# Designing a minibinder against an isochorismatase-like protein

The target is an isochorismatase-like domain-containing protein from unclassified Candidatus Epulonipiscium.

Target sequence: MKEALLVIDPQVDYLSYGKYPLWNIDTTLKNIETAIRRALKNEVPVILTQHVAQPEEHSRNYPFIAGTDGVELVGEVLDLIENPIILTKEFRNAFFQTTLEEVLTNLQITNLIVAGMMTHSCIIATITSGTAQKYNISVISDCCTSMTEEIHLNALEQIKDLKNVDLIKLSEF

Starting binder sequence: MLNESEEEKRERILDIFMFEYEQVLNENDEEQKKFYKKVLEKRGIVLDEEELKYYFEEFKKLFQ

The predicted pose of the binder on its target:
């Protein structure tokens, strides 16, 4: 069994002062930082995704516009990892048109531990993708969030129904 | 020329809806569809009524 920690879109625009502030983001990011520290201590590879929106395709108020401060990975997360694996993506599914599957194959990963934002969007799109079915998946529920508590909790209920996915708490990681 | 797959188009449209959703989450479905139609047109995506209904229903499935 070989694990990797996938942290989806820990980016500045999700912060309270960003273009798309999320519910419970400060606590969620602190939990993500804890998950990363545990992964590093246990020599579990950590992979970050960075969602990038092209400015010609989206309005100025759209989050993660290329070239803005908002697209950048949160410094507190990035600073934990000396040589981070960072994959840029333009779609919700982190496998789609990225090198994620190649990276996981090269690291011989069988178990994918998922954290990040947003619970109902990129998280679900990634773990329900066809490529994701190759892995045993755990989602760290208190390392994920969405724009409201209700949306986040509804997404967790959907995840509970997935056969190849376990919902866990940070305390279990 | 322009060879966006149906999957790519679907994902792009739903991604746009998702990031705009907070602006209209308290509106009824008809007002949400009107808003999304305008948002898509600003980005050069023109949908007829049947296409808009399709993508809107696909979007709503994400919250079921």
């Amino acid at each position: 069994m070989k694990e990797a920690l996938l942290v989806i879109d820990p980016q500045v625009d999700y912060l309270s002062y960003g273009k798309y502030p999320l519910w419970n983001i400060d606590t969620t990011l602190k939990n993500i930082e804890t998950a990363i520290r545990r992964a590093l201590k246990n020599e579990v590879p950590v992979i970050l995704t960075q969602h990038v929106a092209q400015p010609e395709e989206h309005s100025r108020n759209y989050p993660f516009i290329a070239g803005t401060d908002g697209v950048e990975l949160v410094g507190e997360v990035l600073d934990l990892i000396e040589n981070p694996i960072i994959l840029t993506k333009e779609f919700r599914n982190a496998f789609f048109q990225t090198t994620l599957e190649e990276v996981l194959t090269n690291l011989q990963i069988t178990n994918l531990i998922v954290a990040g934002m947003m619970t109902h969007s990129c998280i679900i799109a990634t773990i329900t993708s066809g490529t994701a079915q190759k892995y045993n998946i755990s989602v760290i529920s208190d390392c994920c969030t969405s724009m409201t508590e209700e949306i986040h909790l509804n997404a967790l209920e959907q995840i509970k129904d997935l056969k190849n996915v376990d919902l866990i708490k940070l305390s279990e990681f | 020329m322009l060879n966006e797959s149906e999957e790519e188009k679907r994902e792009r449209i739903l991604d746009i809806f998702m990031f705009e959703y907070e602006q209209v989450l308290n509106e009824n479905d008809e007002e949400q569809k009107k808003f999304y139609k305008k948002v898509l047109e600003k980005r050069g995506i023109v949908l007829d009524e049947e296409e808009l209904k399709y993508y809107f229903e696909e979007f709503k499935k994400l919250f079921q």

Every structure and every effect on binding described here is a computed prediction rather than a measurement.

## Glu11Leu + Ile16Val

Q: The starting binder, our first parent, has no reliable placement on the target. What happens when Glu11 and Ile16, both in its first helix, become leucine and valine?

A: Predicted binding is reduced. The variant cannot be placed reliably either, so no contacts explain the drop.

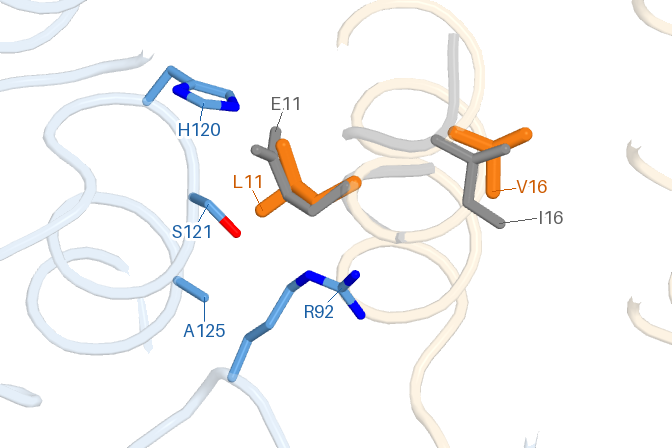
Glu11Leu + Ile16Val near target Arg92, His120 and Ser121, with the old binder laid onto the new pose, old side chains gray, new ones orange and target residues blue. Dashes in these pictures mark polar contacts in a single prediction; the description keeps to bonds found in a majority of the models.

## Glu20Asp + Tyr21Trp + Leu62Asn

Q: What about shortening Glu20 and enlarging Tyr21 in the binder's first helix, while making Leu62 polar in its third?

A: This variant is a poorer predicted binder than the starting design. Its position on the target remains uncertain, leaving the cause unknown.

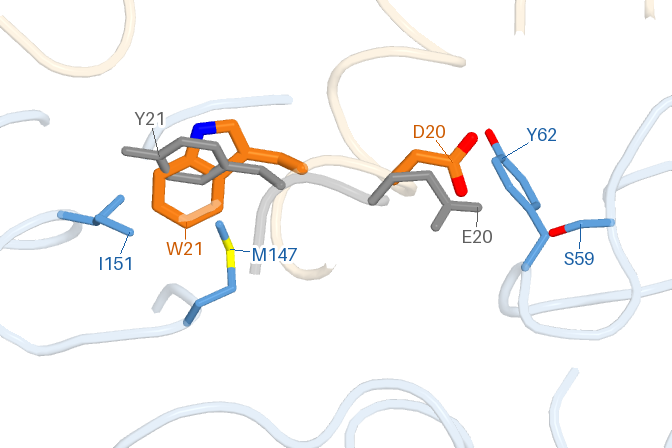
Tyr21Trp and Glu20Asp with target Ser59, Tyr62, Met147 and Ile151.

## Glu8Tyr + Tyr21Trp + Lys42Ile

Q: How does the binder fare with tyrosine at 8 and tryptophan at 21 in the first helix, plus isoleucine for Lys42 in the second?

A: Computed binding goes down, again without a dependable interface to interpret. The starting design remains the parent.

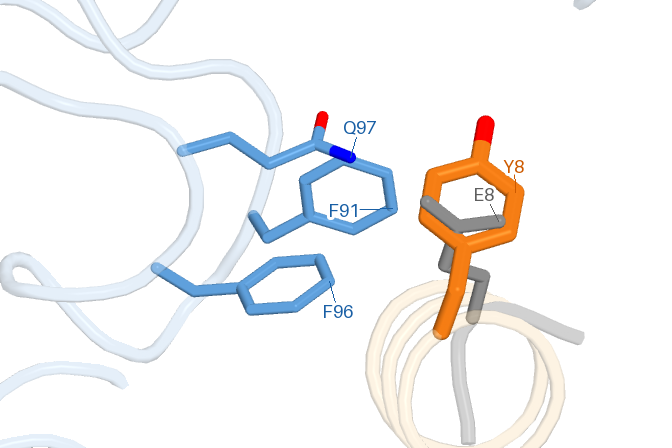
Glu8Tyr with target Phe91, Phe96 and Gln97.

## Asp15Asn + Met18Thr + Gln64Asn

Q: In the binder's first helix, Asp15 loses its charge and Met18 becomes a small, polar threonine. At the chain's end, Gln64 shortens to asparagine. What follows?

A: Predicted binding is greatly improved, and this variant becomes the parent. The binder now has a well-defined position. Its Asn15 hydrogen-bonds to target His51 and the backbone of target Glu90, and rests against target Phe91. Binder Thr18 hydrogen-bonds to target Ser121 and, through its backbone, to target Tyr20. The backbone of binder Asn64 bonds to target Asn154.

Compact polar side chains plausibly suit these polar partners, but the replacements arrive together and none can take sole credit.

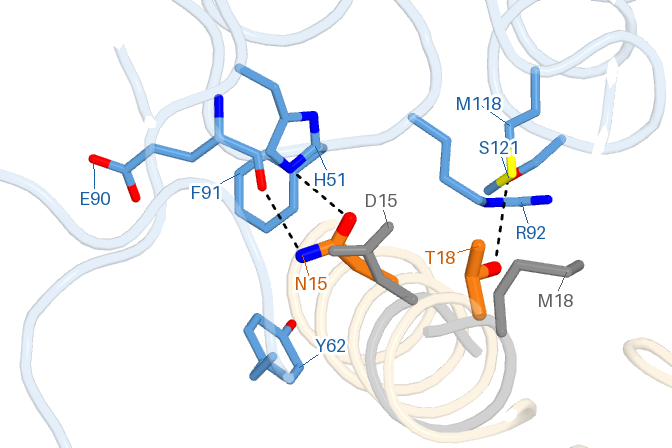
Asp15Asn and Met18Thr with target His51, Glu90, Phe91 and Ser121.

## Glu20Pro

Q: Glu20, in the binder's first helix, hydrogen-bonds to the side chain and backbone of target Ser59 and lies against target Tyr62. What does proline do here?

A: The variant comes out far behind in the prediction and loses its defined placement. Proline cannot reproduce glutamate's hydrogen bonds and may also distort the helix at this point. Either could explain the loss.

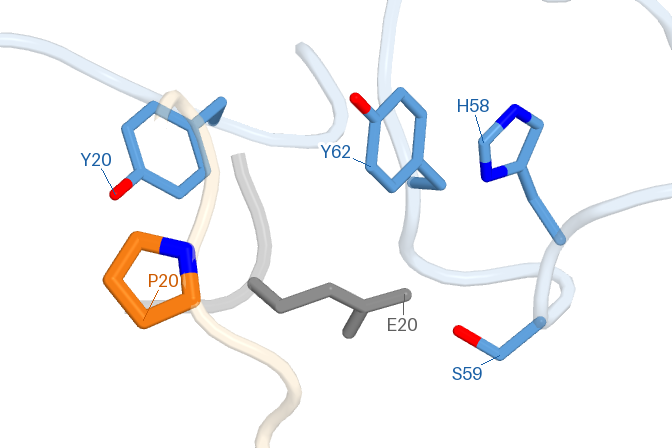
Glu20Pro with target Tyr20, His58, Ser59 and Tyr62.

## Thr18His

Q: Binder Thr18 bonds to target Ser121 and Tyr20. What if a histidine ring takes its place?

A: Computed binding goes down sharply. His18 keeps the backbone bond to target Tyr20 and presses against target Arg92 and Ser121, but no longer hydrogen-bonds to the serine. Binder Asn15 also loses its bond to target His51, while binder Glu8 gains contact with target Gln97. The larger ring probably shifts how the helix sits, disturbing its neighbors.

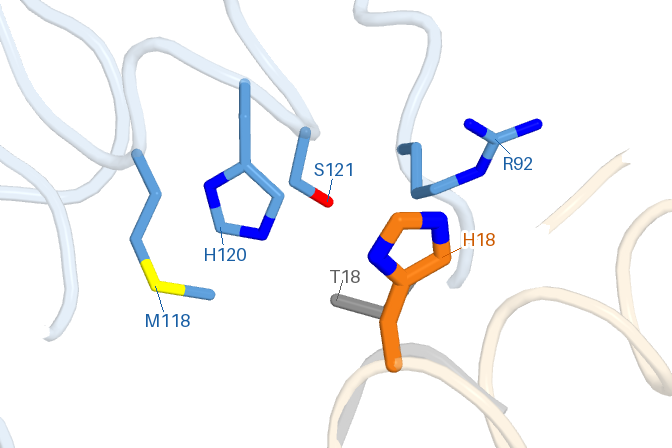
Thr18His with target Arg92, Met118, His120 and Ser121.

## Glu7Lys + Arg43Met

Q: Glu7 in the binder's first helix touches target Phe96. Arg43 in its second helix lies against target His58, hydrogen-bonding to it and to the backbone of target Glu57. How do lysine and methionine compare?

A: They are predicted to weaken binding greatly, and the binder's placement becomes unreliable. Methionine lacks arginine's hydrogen-bond donors for that target loop, a likely cause, though the charge reversal at binder position 7 may contribute.

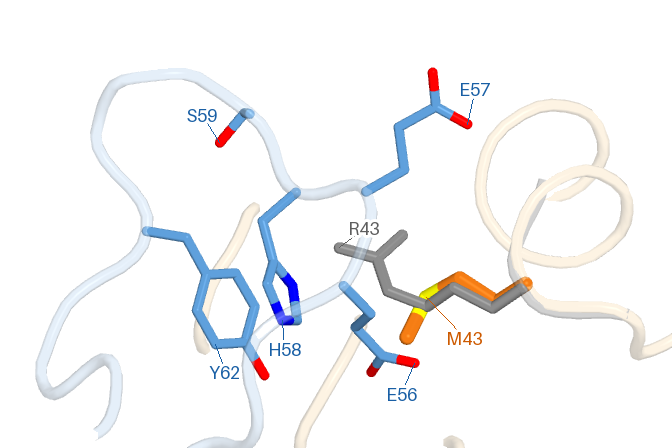
Arg43Met, laid onto the parent's pose, with target Glu56, Glu57 and His58.

## Glu8Asn

Q: Glu8, in the binder's first helix, meets target Phe96 and hydrogen-bonds to target Gln97. What comes of a shorter, neutral asparagine?

A: Predicted binding is essentially unchanged, and the parent stays. Asn8 only grazes target Phe91, Phe96 and Gln97, which suggests that the glutamate's contacts contribute little.

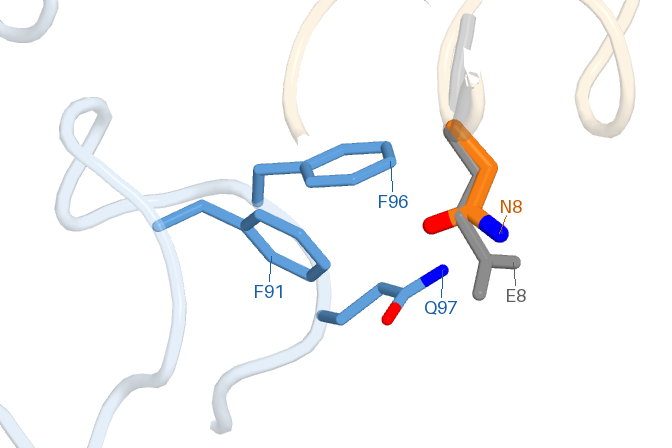
Glu8Asn with target Phe91, Phe96 and Gln97.

## Phe19Met + Glu20Phe + Leu62Phe

Q: Phe19, in the binder's first helix, nestles among target Tyr14, Tyr20, His51, Tyr62, Pro63, Phe64 and Met118. Binder Glu20 bonds to target Ser59, and the backbone of binder Leu62 to target Gln158. What if the first becomes methionine and the others phenylalanine?

A: The result is a much poorer predicted binder, with no trustworthy placement. Methionine may fill the aromatic pocket less well than a flat ring, and phenylalanine at 20 has no side-chain group to hydrogen-bond with serine. The individual effects cannot be separated.

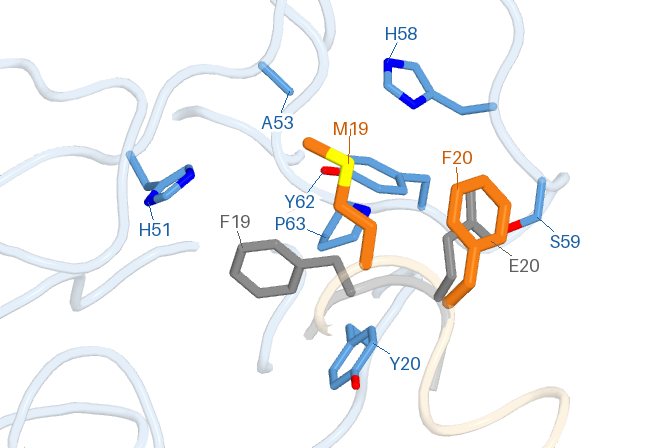
Phe19Met and Glu20Phe, laid onto the parent's pose, with target Tyr20, His51, Ser59, Tyr62 and Pro63.

## Phe63Gln

Q: Phe63, in the binder's third helix, rests on target His120 and Ile151. How does glutamine fare there?

A: Predicted binding is greatly reduced, and the binder no longer settles into a clear position. This single replacement suggests that the target patch needs a hydrophobic partner, a role that a polar amide fills poorly.

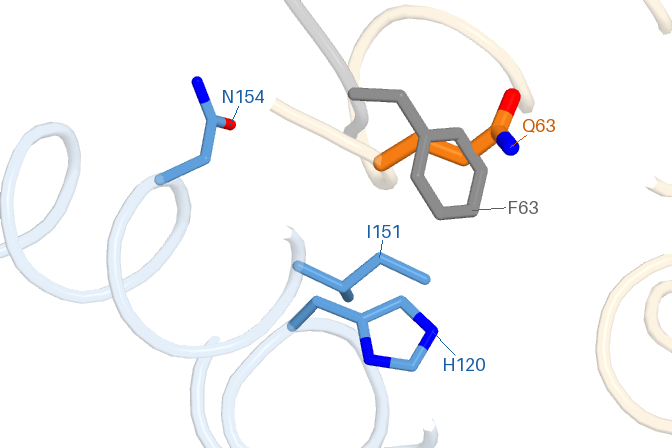
Phe63Gln, laid onto the parent's pose, with target His120, Ile151 and Asn154.

## Glu11Phe + Glu22Phe + Asn64Gln

Q: In the binder's first helix, Glu11 touches target Phe91 and Phe96 and forms a salt bridge with target Arg92, while Glu22 touches target Tyr20. What if both become phenylalanine and binder Asn64, whose backbone bonds to target Asn154, returns to glutamine?

A: Computed binding falls steeply, leaving the arrangement of the complex uncertain. Removing the salt bridge, adding bulky rings or lengthening the last residue could each be responsible.

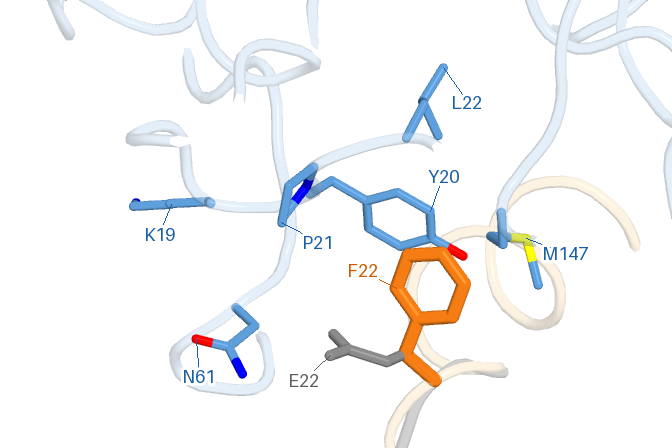
Glu22Phe, laid onto the parent's pose, with target Lys19, Tyr20, Pro21 and Met147.

## Phe19Arg + Glu20His

Q: Binder Phe19 occupies the target's aromatic pocket, and binder Glu20 engages target Ser59 and Tyr62. What do arginine and histidine do in their places?

A: The pair comes out far behind in the prediction, and the binder cannot be positioned with confidence. Burying arginine's charge in a largely hydrophobic pocket is probably costly, and histidine may not match glutamate's hydrogen bonds.

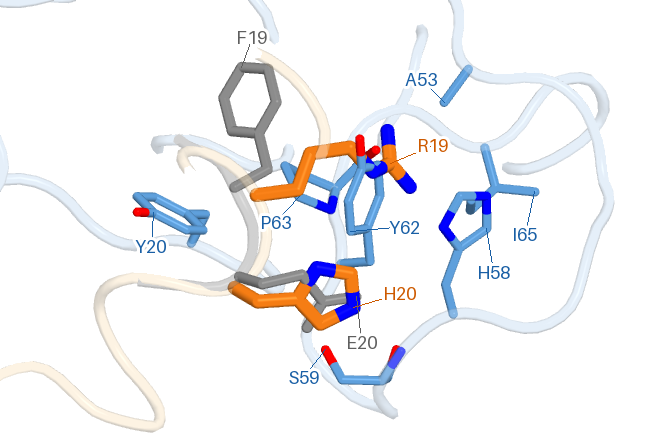
Phe19Arg + Glu20His, laid onto the parent's pose, with target Tyr20, Ser59, Tyr62 and Pro63.

## Lys61Ser

Q: Lys61, in the binder's third helix, hydrogen-bonds through its backbone to target Gln158. What happens when it shrinks to serine?

A: The variant is a better predicted binder and becomes the parent. Ser61 makes the same backbone bond, which needs no particular side chain, so the contacts do not explain the gain.

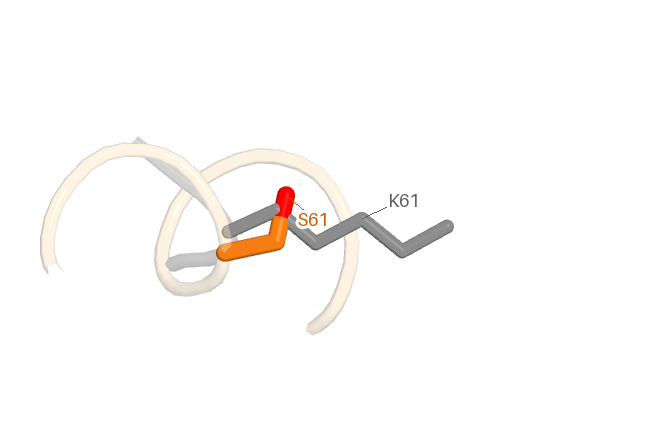
Lys61Ser, with no target residue close enough to be drawn.

## Glu7Lys + Glu20Gln

Q: Binder Glu7 still touches target Phe96, and binder Glu20 still engages target Ser59 and Tyr62. What if the first turns positive and the second neutral?

A: Predicted binding is strongly reduced, with no dependable placement. Glutamine is about glutamate's size, so a carboxylate may be the better hydrogen-bond acceptor for target Ser59. However, Glu7Lys also appeared in an earlier large loss and could be responsible.

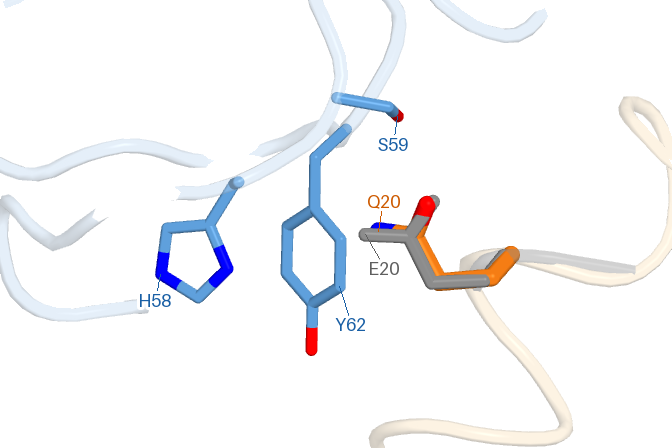
Glu20Gln, laid onto the parent's pose, with target His58, Ser59 and Tyr62.

## Glu22Pro + Leu25Lys

Q: Glu22, near the end of the binder's first helix, lies against target Tyr20. Leu25, in the following loop, makes no lasting target contact. How do proline and lysine fare?

A: Computed binding goes up, and both replacements pass into the new parent. Pro22 stays against target Tyr20, and Lys25 finds no steady partner. Binder Phe63 gains contact with target Met147, while binder Phe19 loses target Met118 and binder Leu62 loses its backbone bond to target Gln158.

Proline's ring often sits well against tyrosine, and lysine may suit an exposed loop better than leucine. Either could account for the gain.

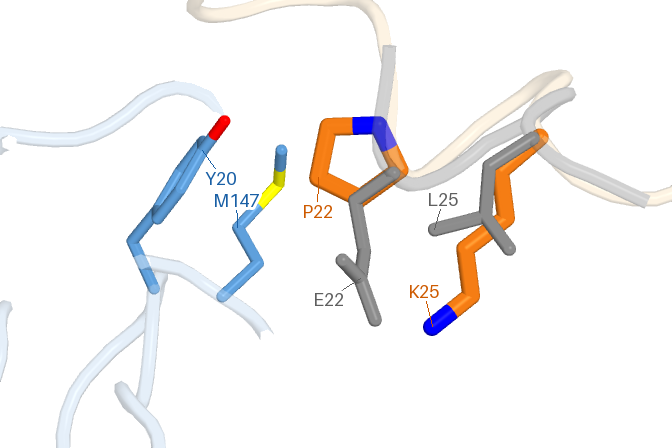
Glu22Pro + Leu25Lys with target Tyr20 and Met147.

## Glu8Gln + Ile16Trp + Arg43Thr

Q: Binder Glu8 contacts target Phe96 and Gln97, binder Ile16 just brushes target Tyr62, and binder Arg43 bonds to target Glu57 and His58. What comes of glutamine, tryptophan and threonine at these sites?

A: The combination is predicted to weaken binding greatly. Gln8 keeps the old contacts and adds target Phe91, and Trp16 lies against target His58 and Tyr62. Thr43, however, only skims target Glu56, and binder Thr18 loses its bond to target Ser121.

Threonine seems too short to hold the target loop. That fits the loss seen with Arg43Met, although neither variant isolates this position.

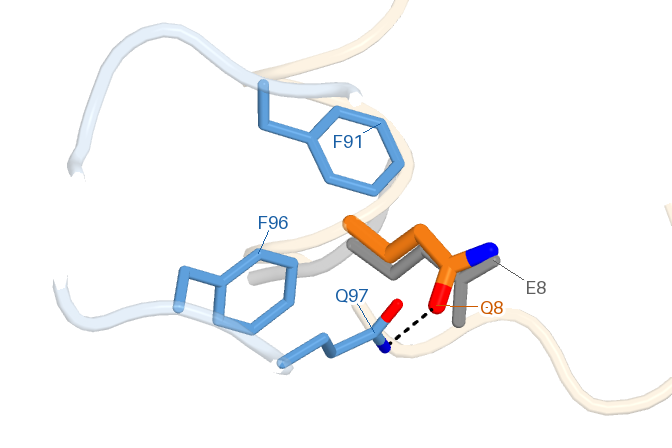
Glu8Gln with target Phe91, Phe96 and Gln97.

## Asn15Glu + Phe63Ile

Q: Binder Asn15 now bonds to target His51, Tyr62 and the Glu90 backbone, and touches target Phe91. Binder Phe63 meets target His120, Met147 and Ile151. What if they become glutamate and isoleucine?

A: Predicted binding is about unchanged, so the parent is kept. Glu15 touches and hydrogen-bonds to target His51 alone, and Ile63 retains target His120 and Ile151. Binder Glu8 gains target Phe91, binder Glu11 loses target Phe96, and binder Thr18 loses its bond to target Ser121.

The bond to target His51 and a hydrophobic side chain at binder position 63 may matter more than the lost contacts, though the two replacements could also offset each other.

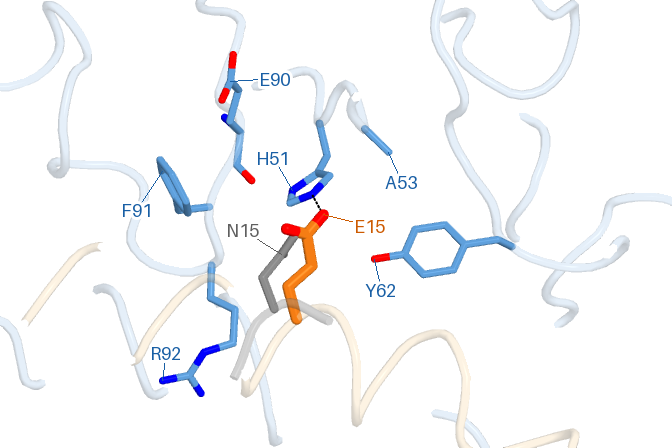
Asn15Glu with target His51, Tyr62, Glu90 and Phe91.

## The resulting design

The best design carries Asp15Asn + Met18Thr + Glu22Pro + Leu25Lys + Lys61Ser + Gln64Asn. It is a far better predicted binder than the start, with a confidently modelled interface.

Final binder sequence: MLNESEEEKRERILNIFTFEYPQVKNENDEEQKKFYKKVLEKRGIVLDEEELKYYFEEFKSLFN

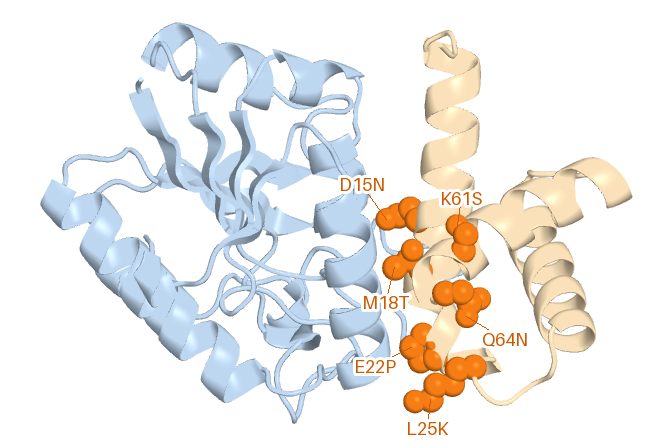
The whole final complex, with the target pale blue, the binder pale orange and side chains that differ from the start as orange spheres.

## What this target wants from a binder

The predictions favor two hydrophobic anchors. Binder Phe19 sits among target Tyr20, His51, Tyr62, Pro63 and Phe64, and an aromatic ring appears to suit it, although it is never replaced alone. Binder Phe63 covers target His120, Met147 and Ile151. Isoleucine seems tolerated at 63, whereas glutamine is strongly disfavored.

Around these anchors, the predictions favor well-placed hydrogen bonds. Binder position 15 does well with a partner for target His51, either asparagine or glutamate, and position 18 prefers compact threonine to histidine. Binder Glu20 and Arg43 hold the target loop from Glu57 to Ser59, and every variant that replaces either comes out behind in the prediction.

Elsewhere there is more freedom. Binder position 8 accepts asparagine, serine is preferred to lysine at 61, and proline at 22 is favored together with lysine at 25.

The predictions argue against proline at binder position 20, a bulky ring at 18 and polar side chains at the anchors. On evidence from combined replacements only, they also discourage lysine at 7 and phenylalanine at 11 and 22.